Designing a minibinder against a DUF222 domain-containing protein

The target is a DUF222 domain-containing protein from Intrasporangiaceae, and the chain used here may be only one domain of it. The site poses a mixed chemical problem. Its helices offer a greasy strip (L64, L81, V84, A85, V92) lined with positively charged arginines (R77, R80, R88), and a loop rich in proline (P141, P142, P143) runs alongside. A binder has to cover the grease and also give the arginines suitable partners.

Target sequence: MSLMHFLRKQPEEPAPVERHELRQYRYLLRTAPPEALDALHLDALLVLDPAVRAIILRTAQERLQTGRDLTVDDIHRLARLMTVAEIRTPGVLVSGLVDIAHERLARAVLRQAAQTDLLDGYDTWDGMDPDLATSARRLSPPPEQLRRGA

The binder is a 64-residue minibinder, and its third helix supplies most of the contacts. There, D52 and D55 face target arginines, W56 lies against V84 and the proline loop, and I59 sits over the greasy strip. The chain end follows, with F63 near Q65 and V92.

Starting binder sequence: MRTREELLEEFRRAFAEAERRGDPGALREFFRYGQAALRATEDPEVREELGDYTDWVTIVYLFQ

Predicted structure:
Amino acid sequence: MSLMHFLRKQPEEPAPVERHELRQYRYLLRTAPPEALDALHLDALLVLDPAVRAIILRTAQERLQTGRDLTVDDIHRLARLMTVAEIRTPGVLVSGLVDIAHERLARAVLRQAAQTDLLDGYDTWDGMDPDLATSARRLSPPPEQLRRGA
Amino acid sequence: MRTREELLEEFRRAFAEAERRGDPGALREFFRYGQAALRATEDPEVREELGDYTDWVTIVYLFQ
Repeated sequence: MSLMHFLRKQPEEPAPVERHELRQYRYLLRTAPPEALDALHLDALLVLDPAVRAIILRTAQERLQTGRDLTVDDIHRLARLMTVAEIRTPGVLVSGLVDIAHERLARAVLRQAAQTDLLDGYDTWDGMDPDLATSARRLSPPPEQLRRGA
Repeated sequence: MRTREELLEEFRRAFAEAERRGDPGALREFFRYGQAALRATEDPEVREELGDYTDWVTIVYLFQ
């Protein structure tokens, strides 16, 4: 029997422990409709402590090479930036967040997601990121359609 | 000078053309146009829309 069959990914997670809430947030980032993620991120930013919001903003400005003109009050644009960044490049933002900010963001998102069906399918999710072509097909540009459709 | 609607329409046309062309030069020029426009306007609604398009081009096409 090939040990490679069981070790190709280390799926039983004896090494780094991903907290349950962080894994659920990652599921949402990989599967939820972009408009739903925009709403989840906006609602999370509204309830987060301003210090945590500032950490998120600074991390985004450092890692995404855009948004240097954003302030902590520009939550609508920041929410959309977080969404498009994480869909386009899985982990680009959240992997740079200090643990407490990542945990608080995930918890705030999950409290809102609990009022939806967006976590349906989580129990059967294998934890794999979608390929880049699939991720790209989830995205719509921010044209008049996004502003009109809400 | 220009009305808000005229500025946004010109900007949306520029975005559509850059995206249609798709080459890195056109996309980079649109990004620079967006940054300049963001510095030039104080209207929050205009800034939000300009920012959304500028962020999109950066994240989707230019950032690797």

The structures are computed, and the verdicts on binding come from the predicted quality of the interface, with no experiment behind them. Each mutant below is compared with the parent sequence, meaning the best design so far, and its replacements are kept only if it is predicted to bind better.

1. The first mutant is D52E/D55E, two replacements on helix 3. In the parent sequence, D52 forms a salt bridge with the target's R80 and also touches P142. D55 pairs with R77, hydrogen-bonds to T66 and rests against L81. The mutant is predicted to bind far worse, so the parent sequence stands. The model no longer places either glutamate dependably. Negative charge is kept at both positions, so the extra length is the likelier problem, though the pair cannot be separated.

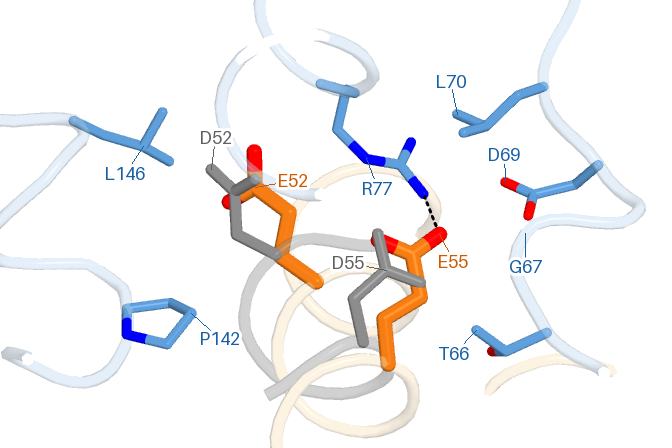
Mutant D52E/D55E near target residues T66, R77 and P142, with the old side chains in gray, the new ones in orange and the target's residues in blue. These views use one predicted model apiece and draw its polar contacts as dashes; only those that persist from model to model count as bonds in the text.

2. D52Y changes only the first of those aspartates, the one that pairs with R80 and touches P142. This replacement is computed to be strongly unfavorable, and the parent sequence is unchanged. Y52 still lies against R80 and P142, but the salt bridge is gone. Nearby, the binder's E48 also loses its salt bridge with R80, F15 leaves P141, and R47 comes close to R77, a like charge. The likely reason is the loss of negative charge beside R80.

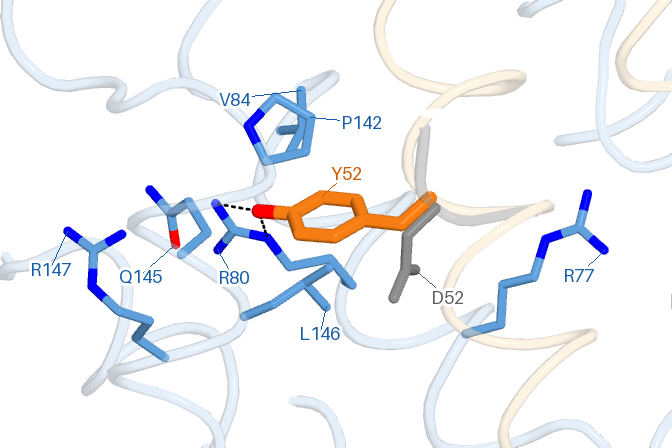
Mutant D52Y beside target residues R77, R80 and P142.

3. L38F/I59L joins a helix 2 position to one on helix 3. L38 makes only slight contact with the target's D69, whereas I59 is buried among L64, T66, L81, V84, A85 and R88. Predicted binding is far worse, and neither replacement is carried forward. Neither new side chain has a reliable position in the model. Leucine is as greasy as isoleucine but shaped differently, which may matter in so enclosed a spot. Even so, L38F could equally be to blame.

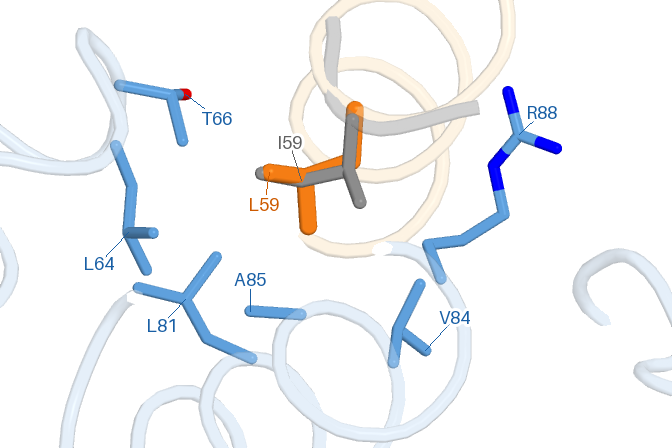
The I59L replacement from mutant L38F/I59L, near target residues L64, L81, V84 and A85.

4. V60E sits near the end of helix 3, where the backbone of V60 hydrogen-bonds to the target's R88. The mutant is predicted to bind far worse, and V60 stays. On charge alone this is surprising, because E60 gains a salt bridge with R88. The backbone hydrogen bond is no longer seen, however, I59 loses T66, and the binder's R12 moves close to R147, another positive charge. These contacts do not fully explain so large a drop.

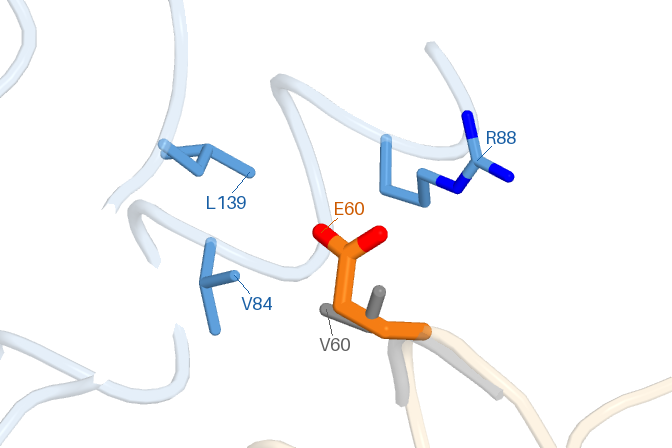
Mutant V60E near target residues V84, R88 and L139.

5. D52G returns to the aspartate that pairs with R80 and touches P142, this time removing the side chain altogether. The result is computed to be unfavorable, a plain loss, and D52 is kept. G52 makes only faint contact with R77 and L146, and E48 again loses its salt bridge with R80. As with tyrosine at this position, the missing negative charge is the likely cause.

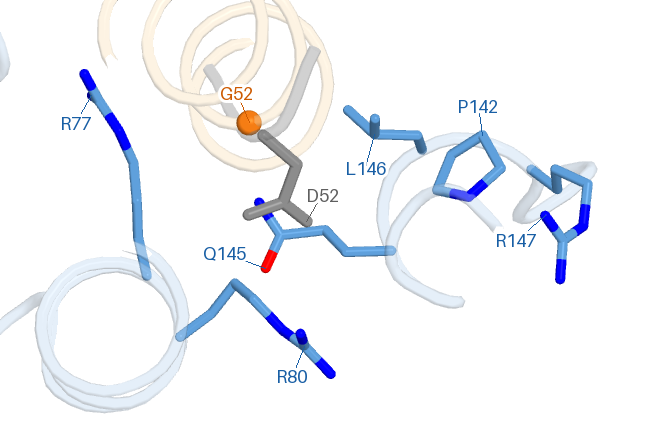
Mutant D52G near target residues R77, R80 and P142.

6. R12N moves to helix 1, where R12 rests against the target's E144. The mutant is predicted to bind far worse, and the parent sequence keeps its arginine. The model gives N12 no dependable position. Asparagine is shorter and uncharged, so it probably loses the attraction that a positive side chain has for acidic E144.

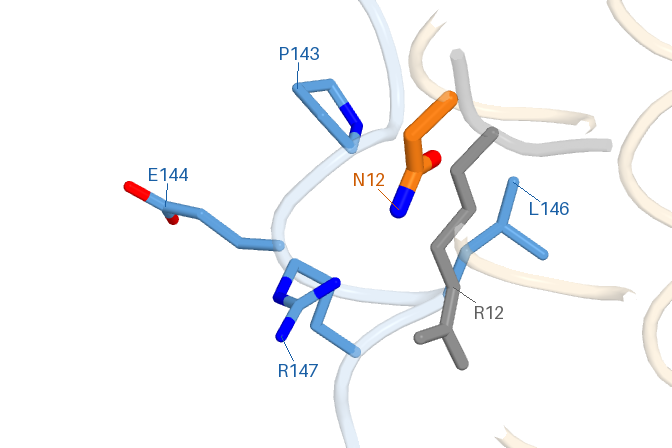
Mutant R12N near target residues P143, E144 and R147.

7. E49D/D55S changes two acidic residues of helix 3. E49 forms a salt bridge with the target's R147, while D55 pairs with R77, hydrogen-bonds to T66 and touches L81. Together the replacements are computed to be strongly unfavorable, and both are dropped. Neither new residue is placed with any certainty. Serine has no charge to offer R77, which is a likely part of the problem, but the share due to E49D is unknown.

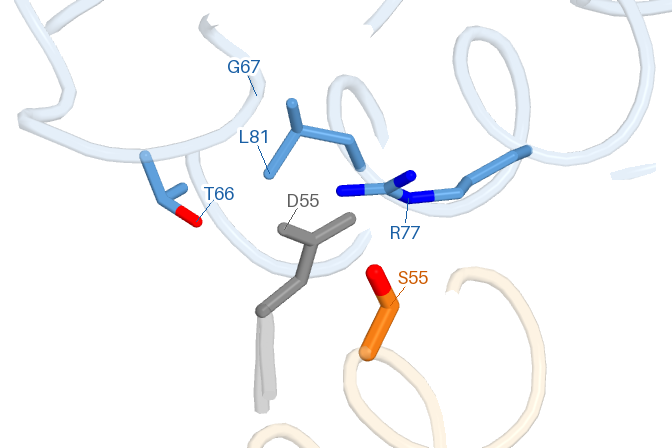
The D55S replacement from mutant E49D/D55S, laid onto the earlier design's pose near target residues T66, R77 and L81.

8. I59V/F63L trims two greasy side chains. I59 fills the pocket formed by L64, T66, L81, V84, A85 and R88, and F63, in the tail after helix 3, lies against Q65 and V92. The mutant is predicted to bind far better, so both replacements enter the parent sequence. V59 now touches L64, V84 and A85, while L63 covers L64 and Q65. That is fewer contacts than before, so their number does not explain the gain. Smaller side chains may relieve crowding, but the two effects cannot be told apart.

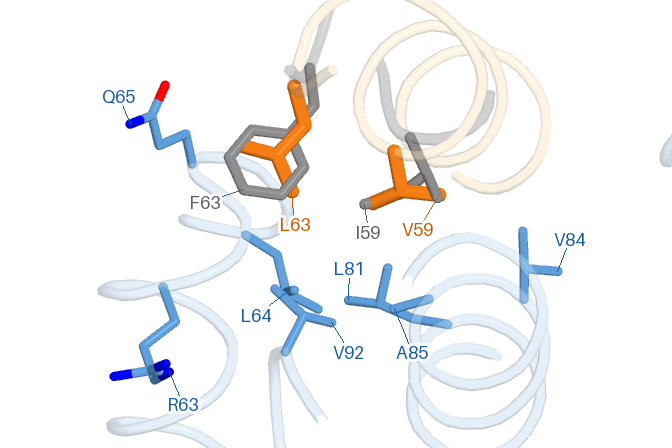
Mutant I59V/F63L against target residues L64, Q65, V84 and A85.

9. E5V/Y53F is built on the new parent sequence. E5, on helix 1, has no steady contact with the target, and Y53, on helix 3, lies against P142. The pair is predicted to bind far worse and is not kept. V5 still touches nothing on the target, while F53 shifts to L146. These contacts do not account for so large a loss, and the mutant does not show which replacement causes it.

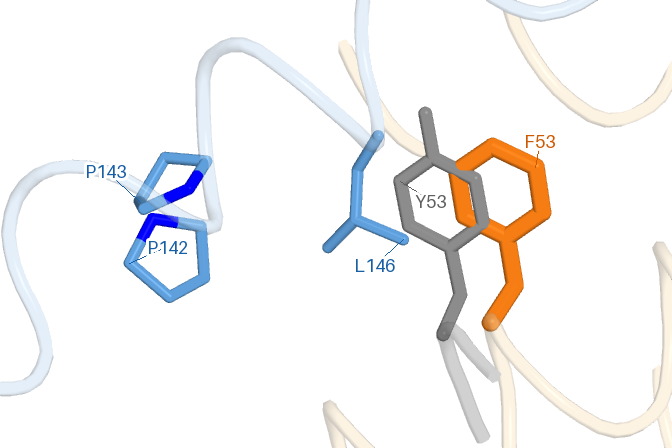
The Y53F replacement from mutant E5V/Y53F, near target residues P142, P143 and L146.

10. T54L lies on helix 3, where T54 only grazes the target's T66. Leucine here is computed to be unfavorable, a plain loss, and T54 remains. L54 does no more than graze T66 itself, but its neighbors move: V59 leaves L64 for R88, and Q64 also settles against R88. The bulkier, greasier side chain finds no greasy partner of its own, which may be why it costs more than it brings.

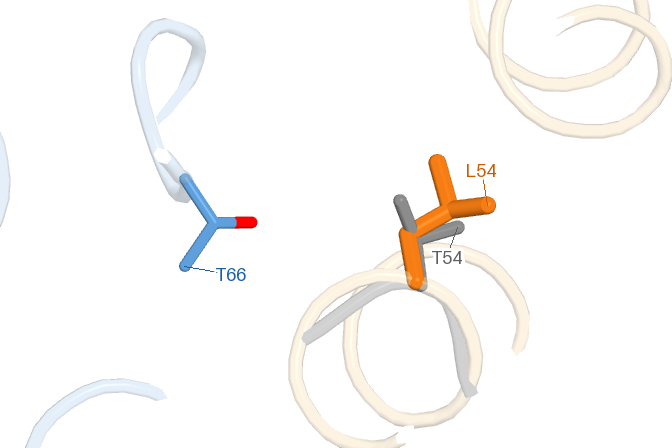
Mutant T54L near target residue T66.

11. D23T changes a loop residue that has no steady contact with the target. The mutant is predicted to bind about as well as the parent sequence, which is left as it was. T23 has no steady contact either, so a neutral result is unsurprising.

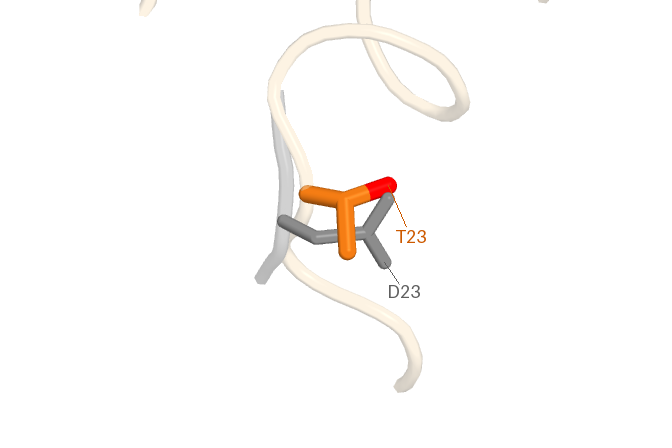
Mutant D23T, with no target residue close enough to be drawn.

12. L63A shortens the leucine in the tail, which touches the target's L64 and Q65. Predicted binding is plainly worse, and L63 is retained. A63 reaches nothing steadily, and V59 loses its own contact with L64. Alanine is probably too small to cover this greasy patch.

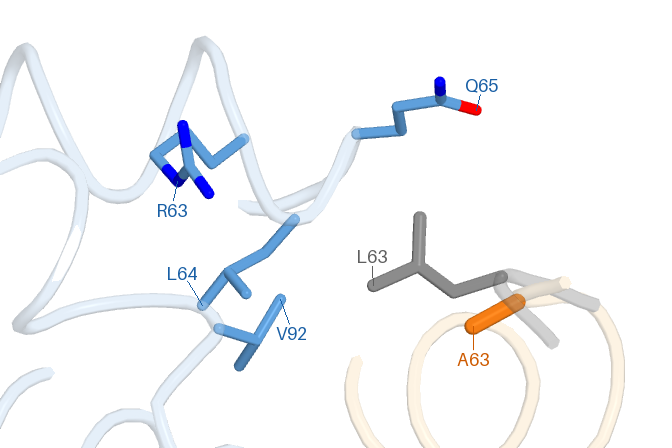
Mutant L63A near target residues L64, Q65 and V92.

13. D55W puts a large aromatic ring in place of the aspartate that pairs with R77, hydrogen-bonds to T66 and touches L81. This is computed to be strongly unfavorable, so D55 stays. The model cannot settle W55 in a trustworthy position. Tryptophan is both much larger and uncharged, so it cannot replace the salt bridge with R77.

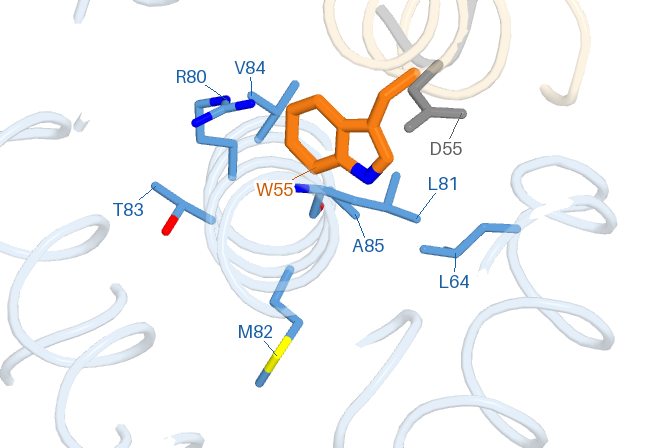
Mutant D55W, laid onto the earlier design's pose near target residues R80, L81 and V84.

14. T58M is a replacement on helix 3, where T58 sits against the target's T66. The mutant is predicted to bind better, and M58 joins the parent sequence. It touches both Q65 and T66, and F31 on helix 2 now reaches T66 as well. The longer, greasier side chain probably covers more of this edge.

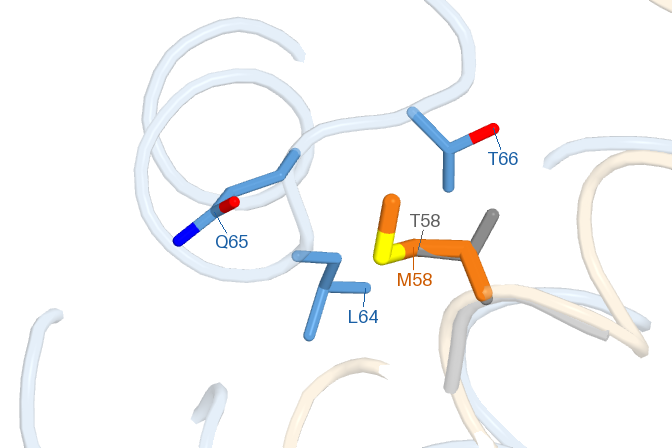
Mutant T58M over target residues L64, Q65 and T66.

15. Y53A strips the ring from a helix 3 residue that, in the current parent sequence, lies against P142, P143 and L146. The mutant is predicted to bind about equally well, and Y53 is kept. A53 has no steady contact, and R47 comes close to the target's R77, a like charge. Why losing the ring costs so little is not clear from the contacts.

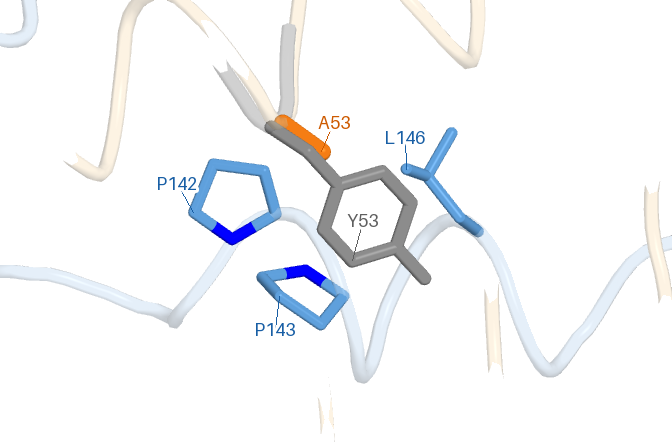
Mutant Y53A near target residues P142, P143 and L146.

16. E42S alters a loop residue with no steady contact to the target. Its computed effect is close to nil, and the parent sequence does not change. S42 is equally remote from the interface, which fits that result.

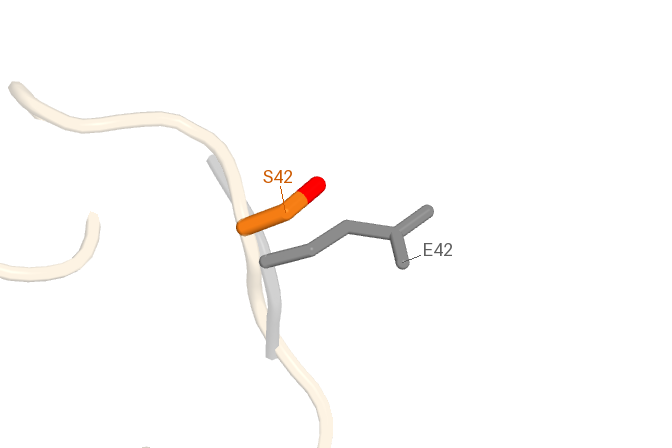
Mutant E42S, with no target residue close enough to be drawn.

17. R2M replaces a charged residue near the start of the chain that has no steady contact with the target. Predicted binding is essentially unchanged, and R2 stays. M2 makes no steady contact either, so the interface has little reason to respond.

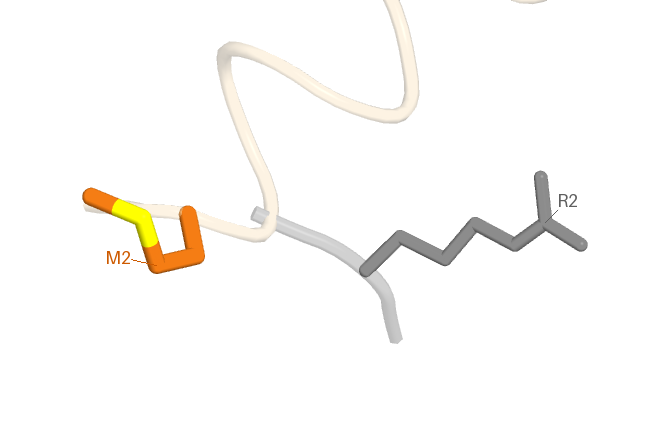
Mutant R2M, with the old binder laid onto the new pose and no target residue close enough to be drawn.

The best design overall is the starting sequence with I59V, F63L and T58M, and it is predicted to bind far better than the start.

Final binder sequence: MRTREELLEEFRRAFAEAERRGDPGALREFFRYGQAALRATEDPEVREELGDYTDWVMVVYLLQ

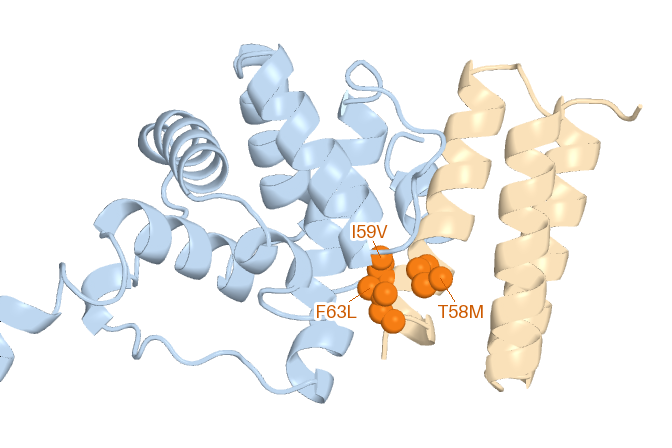
The whole final complex, with the target in pale blue, the binder in pale orange, and the side chains that differ from the start as orange spheres.

What does this target want from a binder? The predictions favor a third helix that sets acid against the arginines and modest greasy side chains against the strip. Position 52 calls for aspartate facing R80, since tyrosine and glycine both lose there. Position 55 also favors aspartate, which meets R77 and T66: tryptophan fails alone, and serine and glutamate fail in pairs. Lengthening both aspartates together is best avoided.

Over L64, V84 and A85, valine at 59 and leucine at 63 do well as a pair, although their separate shares are unknown. Alanine at 63 is too small. Methionine suits 58, beside Q65 and T66, while leucine at 54 does not help. V60 is better left alone, even though glutamate there can pair with R88. W56 spans V84 and the proline loop in the final model, but no mutant tests it.

Some lessons are weaker. R12 mattered in the starting design, yet its contact with E144 is not among those of the final one. Position 53 tolerates alanine, so the loss seen with E5V/Y53F remains unexplained. Changes at 2, 23 and 42, away from the interface, neither help nor harm the prediction.